The target is a peptidylprolyl isomerase from Sphingomonadales.

Target sequence: MVQHTLFLLLIATEVAPAAADPGVVVRFETSKGNIDARLALSDAPVTVCNFLRYALGAHYDGGRFFRTVRSNENASNPVPIDVIQLEARDGEEHDAFGPIPLERTSVTGLTHRTGALSMARWGPDTATSSFSIVVKPSPAMDFGGTRNGDGQGFAVFGYVIRGMDVVRAIHRSPAVAEKLREPVAIRRTVVSNAPKIRESIRKTCSSVVSTN

Starting binder: MSIEERLKQLKKFLKKVKKRIKKEKDKLKDVQFSELEYIMQQLFALAEEVKSPKEEKAIISAYREIKRSTSKDSAIINIDKLLKIIKKIEKKK

The predicted pose of the binder on its target:
Amino acid sequence: MVQHTLFLLLIATEVAPAAADPGVVVRFETSKGNIDARLALSDAPVTVCNFLRYALGAHYDGGRFFRTVRSNENASNPVPIDVIQLEARDGEEHDAFGPIPLERTSVTGLTHRTGALSMARWGPDTATSSFSIVVKPSPAMDFGGTRNGDGQGFAVFGYVIRGMDVVRAIHRSPAVAEKLREPVAIRRTVVSNAPKIRESIRKTCSSVVSTN
Amino acid sequence: MSIEERLKQLKKFLKKVKKRIKKEKDKLKDVQFSELEYIMQQLFALAEEVKSPKEEKAIISAYREIKRSTSKDSAIINIDKLLKIIKKIEKKK
């Protein structure tokens, strides 16, 4: 294929990089372009495995980015943030697998820096399928922050590694009451499928998704 | 800060937002939605603290209605629902 052909064209290909764990990568193929994120499977396994159940089951295929939050339009809000939010095909409250416990940023070490993937929730242990992408650093969403009145923050489970230009384009798109006038379609969600990655997912997620 | 003081502050903020919405032509502005979302998140945390699952569900219902609509009349109706929820939480405490 193209990558195989590229390797052949680079006859003296470099030794495979001493990879930091390449991690699980997800691609959101949107009507405005692709967004690639690396998922923090080791650091936030419950949240990542939950996301993977939705992604691998094609629940985000036909979903959309539907909400944009812009701090320059929310100056009177005591805790302004900059995010875009997406939902599964069946809507923001789609719940196929039950809610998950909150993996707090104080435990995971994953903070709401630019590009963070962050679960939407009401109470601490209520997240299901909807999440946001952070456009500007948002420490108010970390554990101890005041974006949510309970002070518990939101679970970060990955970071955008490519396509922040697409994220920013969605963020500045026309909206009324934070609702995008034209939702940005998610045509397909593609999870990296190399055998090593599949085995890593299987090994981790079978131990954190099992019920008693 | 005490539950009573937090409820008092939220009630005051909610009434302030309602007054601003009444001055609008016909649409809920982004700033007002963000303010209402903040109030609903704070109020939900209070409903959890007083162990009021009925009011938790009512707050979520109000969120869904506010998110679906951009009219000022619909926003005012939902603000009045939130003010009633505050009163119910006050009684629970």

All structures and binding effects described here are computed predictions, not measurements.

## Mutant 1: Ser34→Asn + Glu35→Val

On binder helix 2, Ser34 touches target Asn74 and hydrogen-bonds to target Asn77, while Glu35 hydrogen-bonds to target Ser76. Against the starting design, this pair likely loses heavily on binding. No reliable bound arrangement emerges, perhaps because this target loop needs those polar partners.

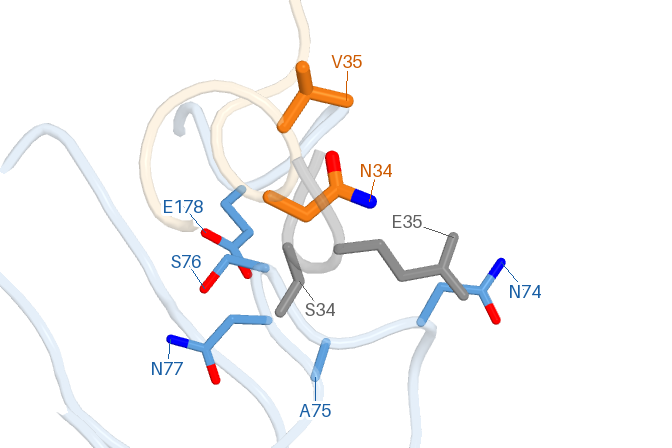
Ser34→Asn + Glu35→Val near target Asn74, Ser76 and Asn77, with old side chains gray, new ones orange and target residues blue. These views use one predicted model apiece and draw its polar contacts as dashes; some don't hold up in repeat predictions, and the text doesn't count them.

## Mutant 2: Ser34→Asn + Ile60→Trp

Ser34 now changes alongside helix 3's Ile60, which rests against target Trp122. When introduced into this binder, the pair is predicted to impair binding severely. Again the binder cannot be placed confidently. The shared Asn34 is suspect, though never tested alone.

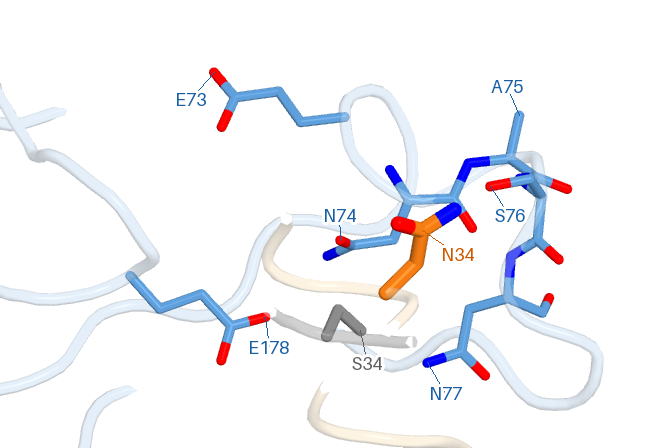
Ser34→Asn beside target Asn74 and Asn77.

## Mutant 3: Asp30→Glu + Asn78→Met

Binder Asp30 salt-bridges target Arg70 and contacts target residues 176–178, but lies near target Glu73, another acid. Binder Asn78 has no lasting contact. This variant should bind more tightly than the start, and becomes the working design.

Glu30 keeps only target Val176, while binder Phe33 gains target Arg67 and binder Met40 gains target Trp122. Reduced repulsion and better packing may both contribute.

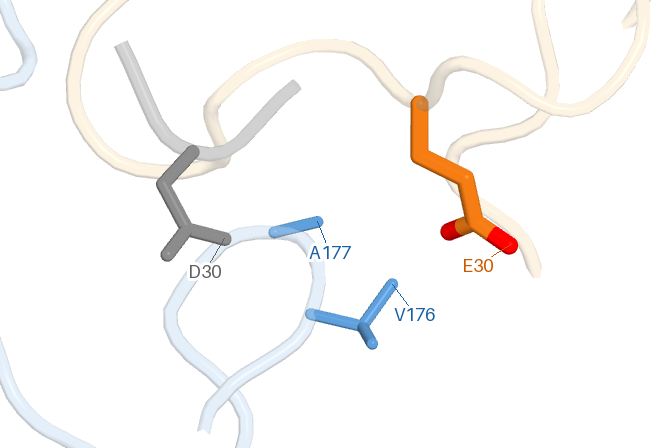
Asp30→Glu beside target Val176 and Ala177.

## Mutant 4: Gln32→Asp + Ile60→Leu

Gln32 grazes a target patch including Glu73 and Glu178; Ile60 contacts target Trp122. After these substitutions, the binder is expected to hold on far more loosely than the working design. No dependable complex is modelled. The target's acids may repel Asp32.

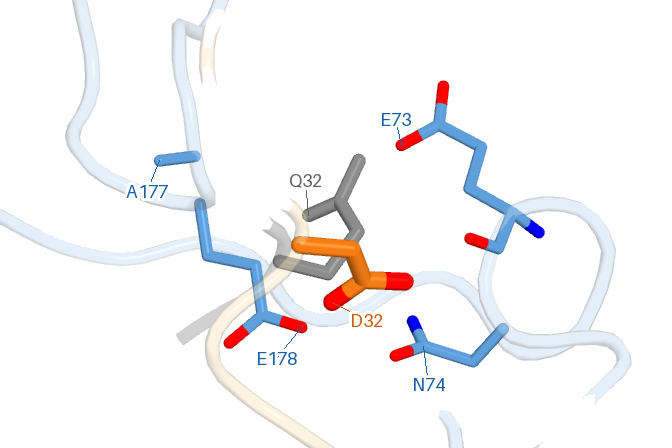
Gln32→Asp near target Glu73 and Glu178.

## Mutant 5: Glu37→Gln + Tyr38→Glu

Glu37 salt-bridges target Arg67 and Arg147, and Tyr38 lies against target Pro78 and Val79. Against the working design, the pair likely loses badly on binding. Its placement is uncertain, plausibly because charge pairing and aromatic packing disappear together.

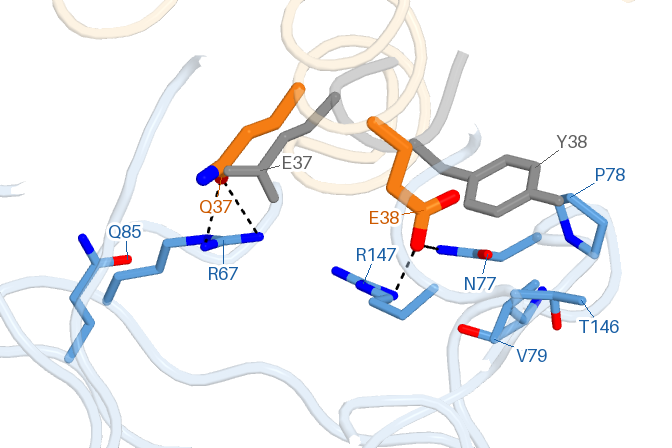
Glu37→Gln + Tyr38→Glu near target Arg67, Pro78, Val79 and Arg147.

## Mutant 6: Gln32→Asp + Pro53→Lys

Gln32 skims target Glu73 and Glu178, whereas Pro53 has no stable partner. In this binder, the substitutions are predicted to impair binding greatly. No convincing arrangement appears, and the recurrence points toward Asp32.

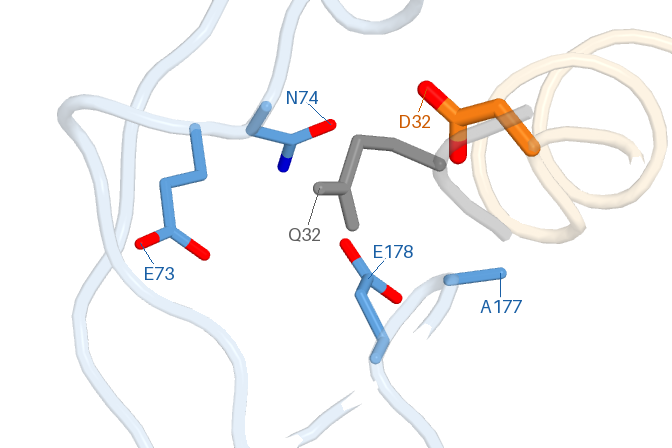
Gln32→Asp amid target Glu73, Asn74, Ala177 and Glu178.

## Mutant 7: Phe13→Ile + Ala45→Ser

Helix 1's Phe13 touches target Pro78, and Ala45 sits against target Gly149 and Asp150. This variant should bind less tightly than the working design. Ile13 loses steady contact, Ser45 retains only target Asp150, and binder Met40 and Ile59 leave target Trp122. Thinner packing probably explains the loss.

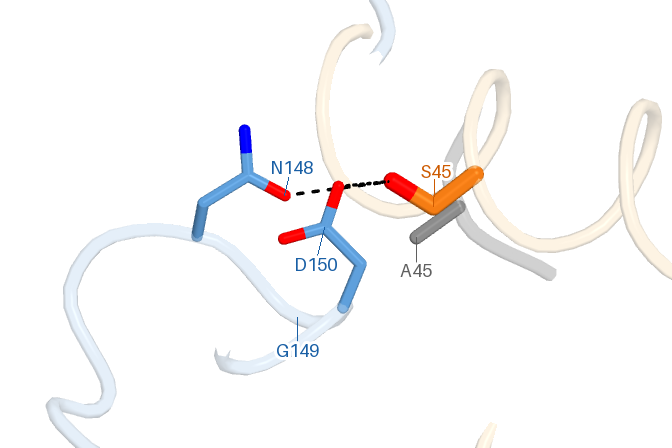
Ala45→Ser beside target Gly149 and Asp150.

## Mutant 8: Phe13→Arg + Glu48→Tyr

Phe13 contacts target Pro78, while Glu48 faces the like charge of target Asp150. After these substitutions, the binder is predicted to hold on far more tightly, and both are carried forward.

The binder shifts: Arg13 hydrogen-bonds to the backbone of target Ser76, and Tyr48 meets target Pro124. Trading repulsion for an aromatic ring against proline plausibly helps, but the credit cannot be divided.

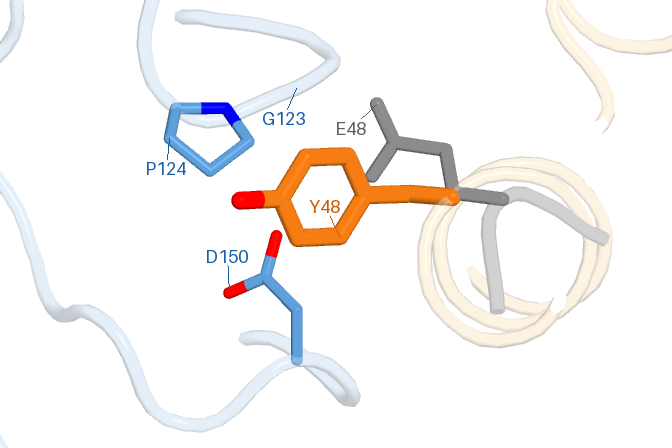
Glu48→Tyr near target Pro124 and Asp150.

## Mutant 9: Gln41→Lys + Glu49→Lys

Gln41 leans on target Trp122, and Glu49 brushes target Gly149 and Asp150. Against the working design, the pair likely wins on binding, and both lysines stay.

Lys41 keeps the tryptophan contact, Lys49 reaches target Asp150, and binder Arg6 gains target Gly149. A positive charge beside the aspartate may outweigh Lys41's closeness to target Arg67.

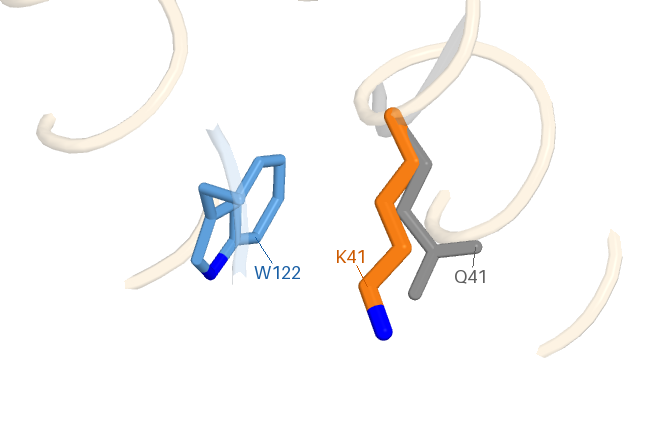
Gln41→Lys beside target Trp122.

## Mutant 10: Glu35→Tyr + Tyr38→Phe + Met40→Ile + Phe44→Arg

Glu35 and Tyr38 engage the target's Ser76–Pro78 loop, while Met40 and Phe44 lie against target Trp122. Introduced together, these substitutions are expected to impair binding severely. The model finds no trustworthy fit. Lost hydrogen bonds or a charge within hydrophobic packing could be responsible.

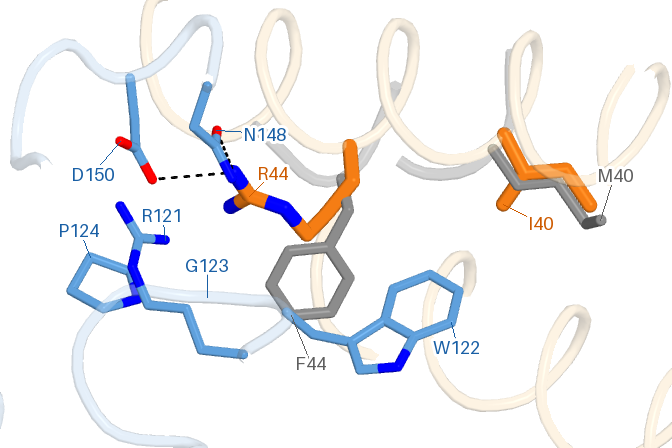
Met40→Ile + Phe44→Arg around target Trp122 and Gly123.

## Mutant 11: Arg13→Lys + Glu35→Ala + Tyr48→Arg + Tyr63→Arg

Arg13 and Glu35 hydrogen-bond to target Ser76. Tyr48 covers target Pro124 and Asp150, and Tyr63 touches target Trp122. This variant should bind far less tightly than the working design. Its position is unresolved, possibly because polar and aromatic anchors go at once.

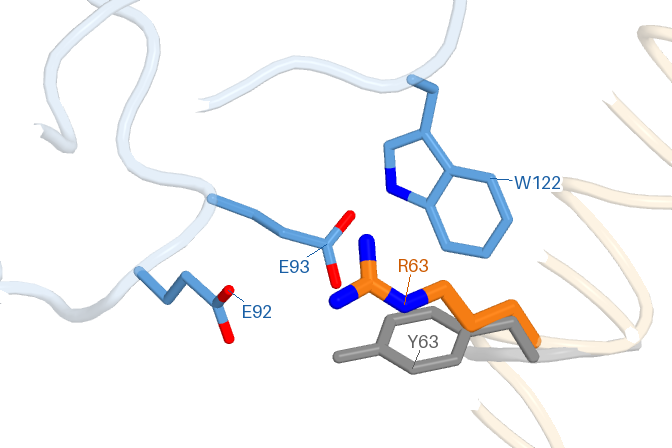
Tyr63→Arg near target Glu92, Glu93 and Trp122.

## Mutant 12: Glu30→Gln + Phe44→Trp

Glu30 touches target Val176 and by now salt-bridges target Lys179; Phe44 covers target Trp122 and Gly123. After these substitutions, the modelled binder holds on much more loosely.

Both new residues keep those neighbours, but the salt bridge goes, as does binder Glu35's backbone hydrogen bond to target Ser76. The bulkier tryptophan may nudge helix 2 out of place.

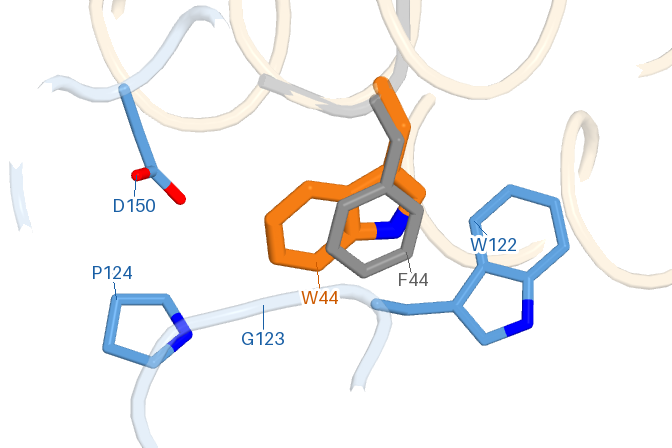
Phe44→Trp beside target Trp122 and Gly123.

## Mutant 13: Ala45→Asn + Lys67→His

Ala45 nestles against target Gly149 and Asp150, and Lys67 salt-bridges target Glu92. Against the working design, this pair likely loses on binding by a wide margin.

Asn45 hydrogen-bonds to target Asn148, but binder Arg6 leaves target Gly149, and His67 scarcely reaches target Glu92. Shorter and mostly neutral, histidine probably replaces lysine poorly.

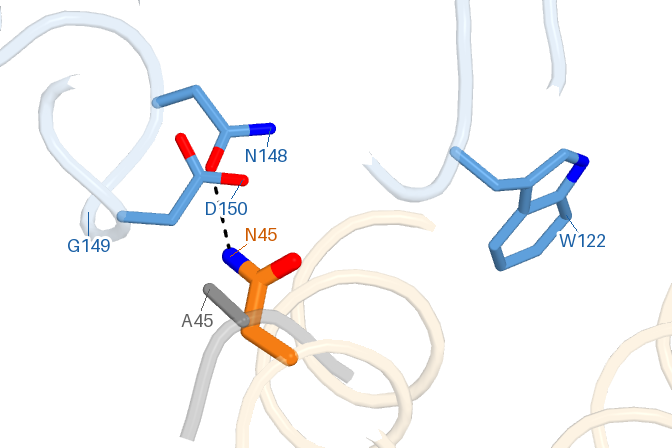
Ala45→Asn near target Asn148, Gly149 and Asp150.

## Mutant 14: Arg6→Lys + Lys41→Arg

Arg6 hydrogen-bonds to target Gly149's backbone, and Lys41 touches target Trp122 near target Arg67. In this binder, the swap has no appreciable predicted effect on binding, and is not kept.

Arg41 gains a salt bridge to target Glu92 and a hydrogen bond to target Arg121's backbone, while Lys6 nearly loses contact. The effects may cancel.

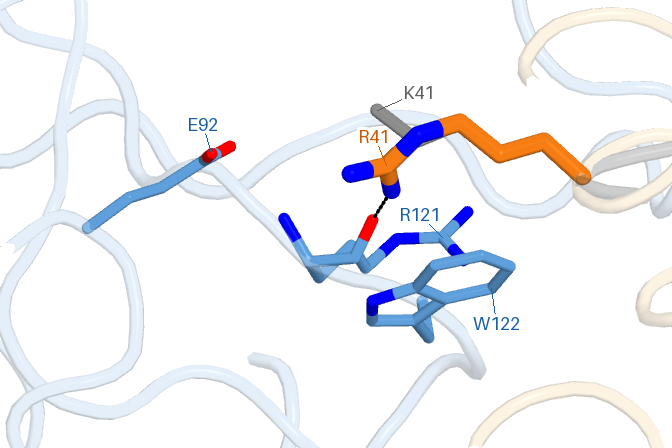
Lys41→Arg near target Glu92, Arg121 and Trp122.

## Mutant 15: Phe44→Leu + Arg64→His

Phe44 spans target Trp122 and Gly123, and Arg64 salt-bridges target Glu93. This variant should bind much less tightly than the working design. Leu44 reaches only the tryptophan, and His64 offers the glutamate just a hydrogen bond. Gains elsewhere apparently cannot replace the ring and the charge.

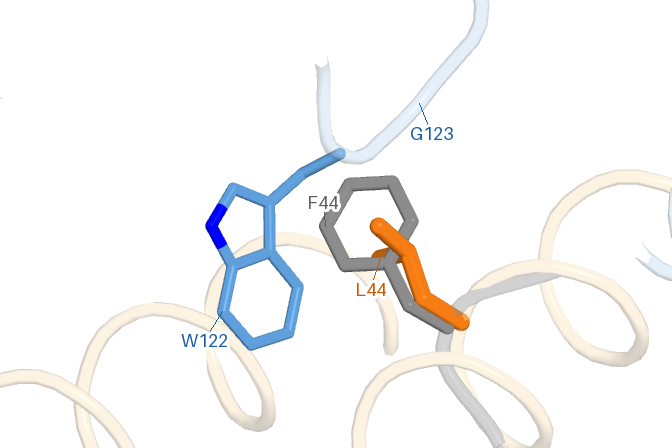
Phe44→Leu beside target Trp122 and Gly123.

## Mutant 16: Gln42→Glu + Phe44→Tyr + Pro53→Lys + Ile60→Leu

Gln42 grazes target Arg147 and Gly149, Phe44 and Ile60 contact target Trp122, and Pro53 has no steady partner. After these substitutions, the binder is predicted to hold on more tightly, and all four join the working design.

Glu42 hydrogen-bonds to target Gly149's backbone, Tyr44 and Leu60 preserve the packing, and Lys53 remains uninvolved. The new bond may help, although no substitution is isolated and binder Glu30 loses its salt bridge. That Lys53 and Leu60 are tolerated here further implicates Asp32 in mutants 4 and 6.

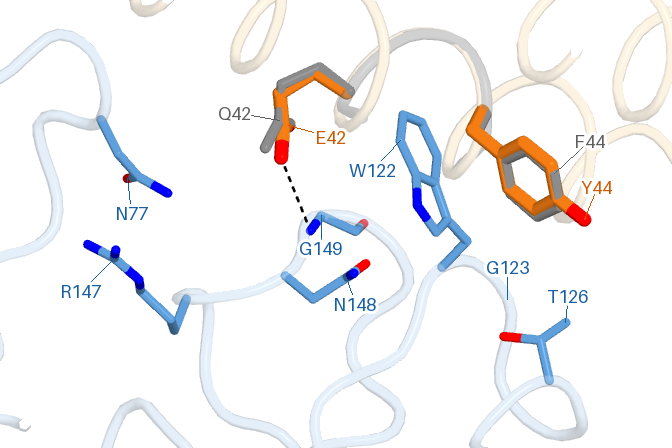
Gln42→Glu + Phe44→Tyr near target Trp122, Gly123, Arg147 and Gly149.

## Mutant 17: Arg13→Phe + Glu30→Gln + Lys49→Asp + Arg64→Ile

The original residues contact target Ser76, Val176, Asp150 and Glu93, respectively. Against the working design, this set likely loses heavily on binding.

Gln30 touches target Val176 and Lys179, but Phe13 forfeits a hydrogen bond, Ile64 forfeits a salt bridge, and Asp49 hardly meets target Asp150. Removing positive charges opposite the target's acids is a plausible cause.

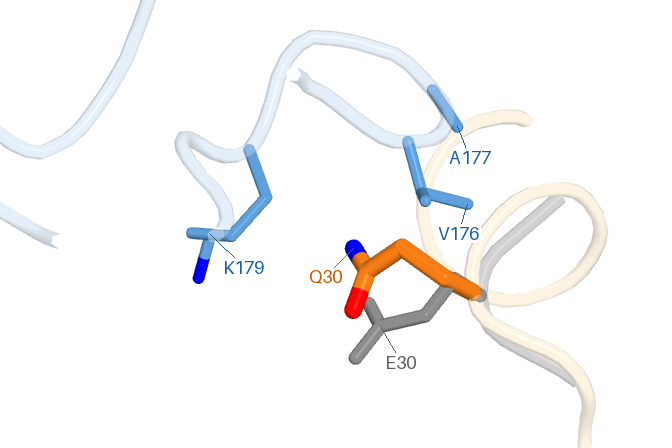
Glu30→Gln near target Val176 and Lys179.

## What this target wants

The best design is mutant 16, predicted to bind far better than the start. It carries Phe13→Arg + Asp30→Glu + Gln41→Lys + Gln42→Glu + Phe44→Tyr + Glu48→Tyr + Glu49→Lys + Pro53→Lys + Ile60→Leu + Asn78→Met.

Final binder: MSIEERLKQLKKRLKKVKKRIKKEKDKLKEVQFSELEYIMKELYALAYKVKSKKEEKAILSAYREIKRSTSKDSAIIMIDKLLKIIKKIEKKK

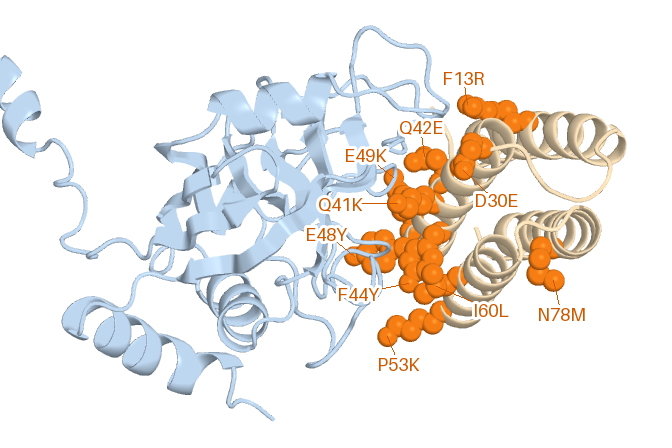
The final complex, with the target pale blue, the binder pale orange and side chains that differ from the start as orange spheres.

The predictions favor surrounding target Trp122 with rings and aliphatic chains, here binder Met40, Lys41, Tyr44, Leu60 and Tyr63. Position 44 appears to suit phenylalanine or tyrosine, and position 48 a tyrosine against target Pro124. They also favor positive charges at binder positions 49, 64 and 67, facing target Asp150, Glu93 and Glu92, respectively.

The flanking loops call for hydrogen bonds and a close fit. Binder Arg13, Glu35 and aromatic Tyr38 hold the target's Ser76 loop, while binder Arg6, Glu42 and small Ala45 hold its Gly149 loop.

Because substitutions always come in groups, the warnings are inferences. In the binder, the predictions disfavor Gln30, Asp32 and Asn34, replacing Glu35, putting tryptophan, leucine or arginine at 44, and placing acids opposite target Asp150.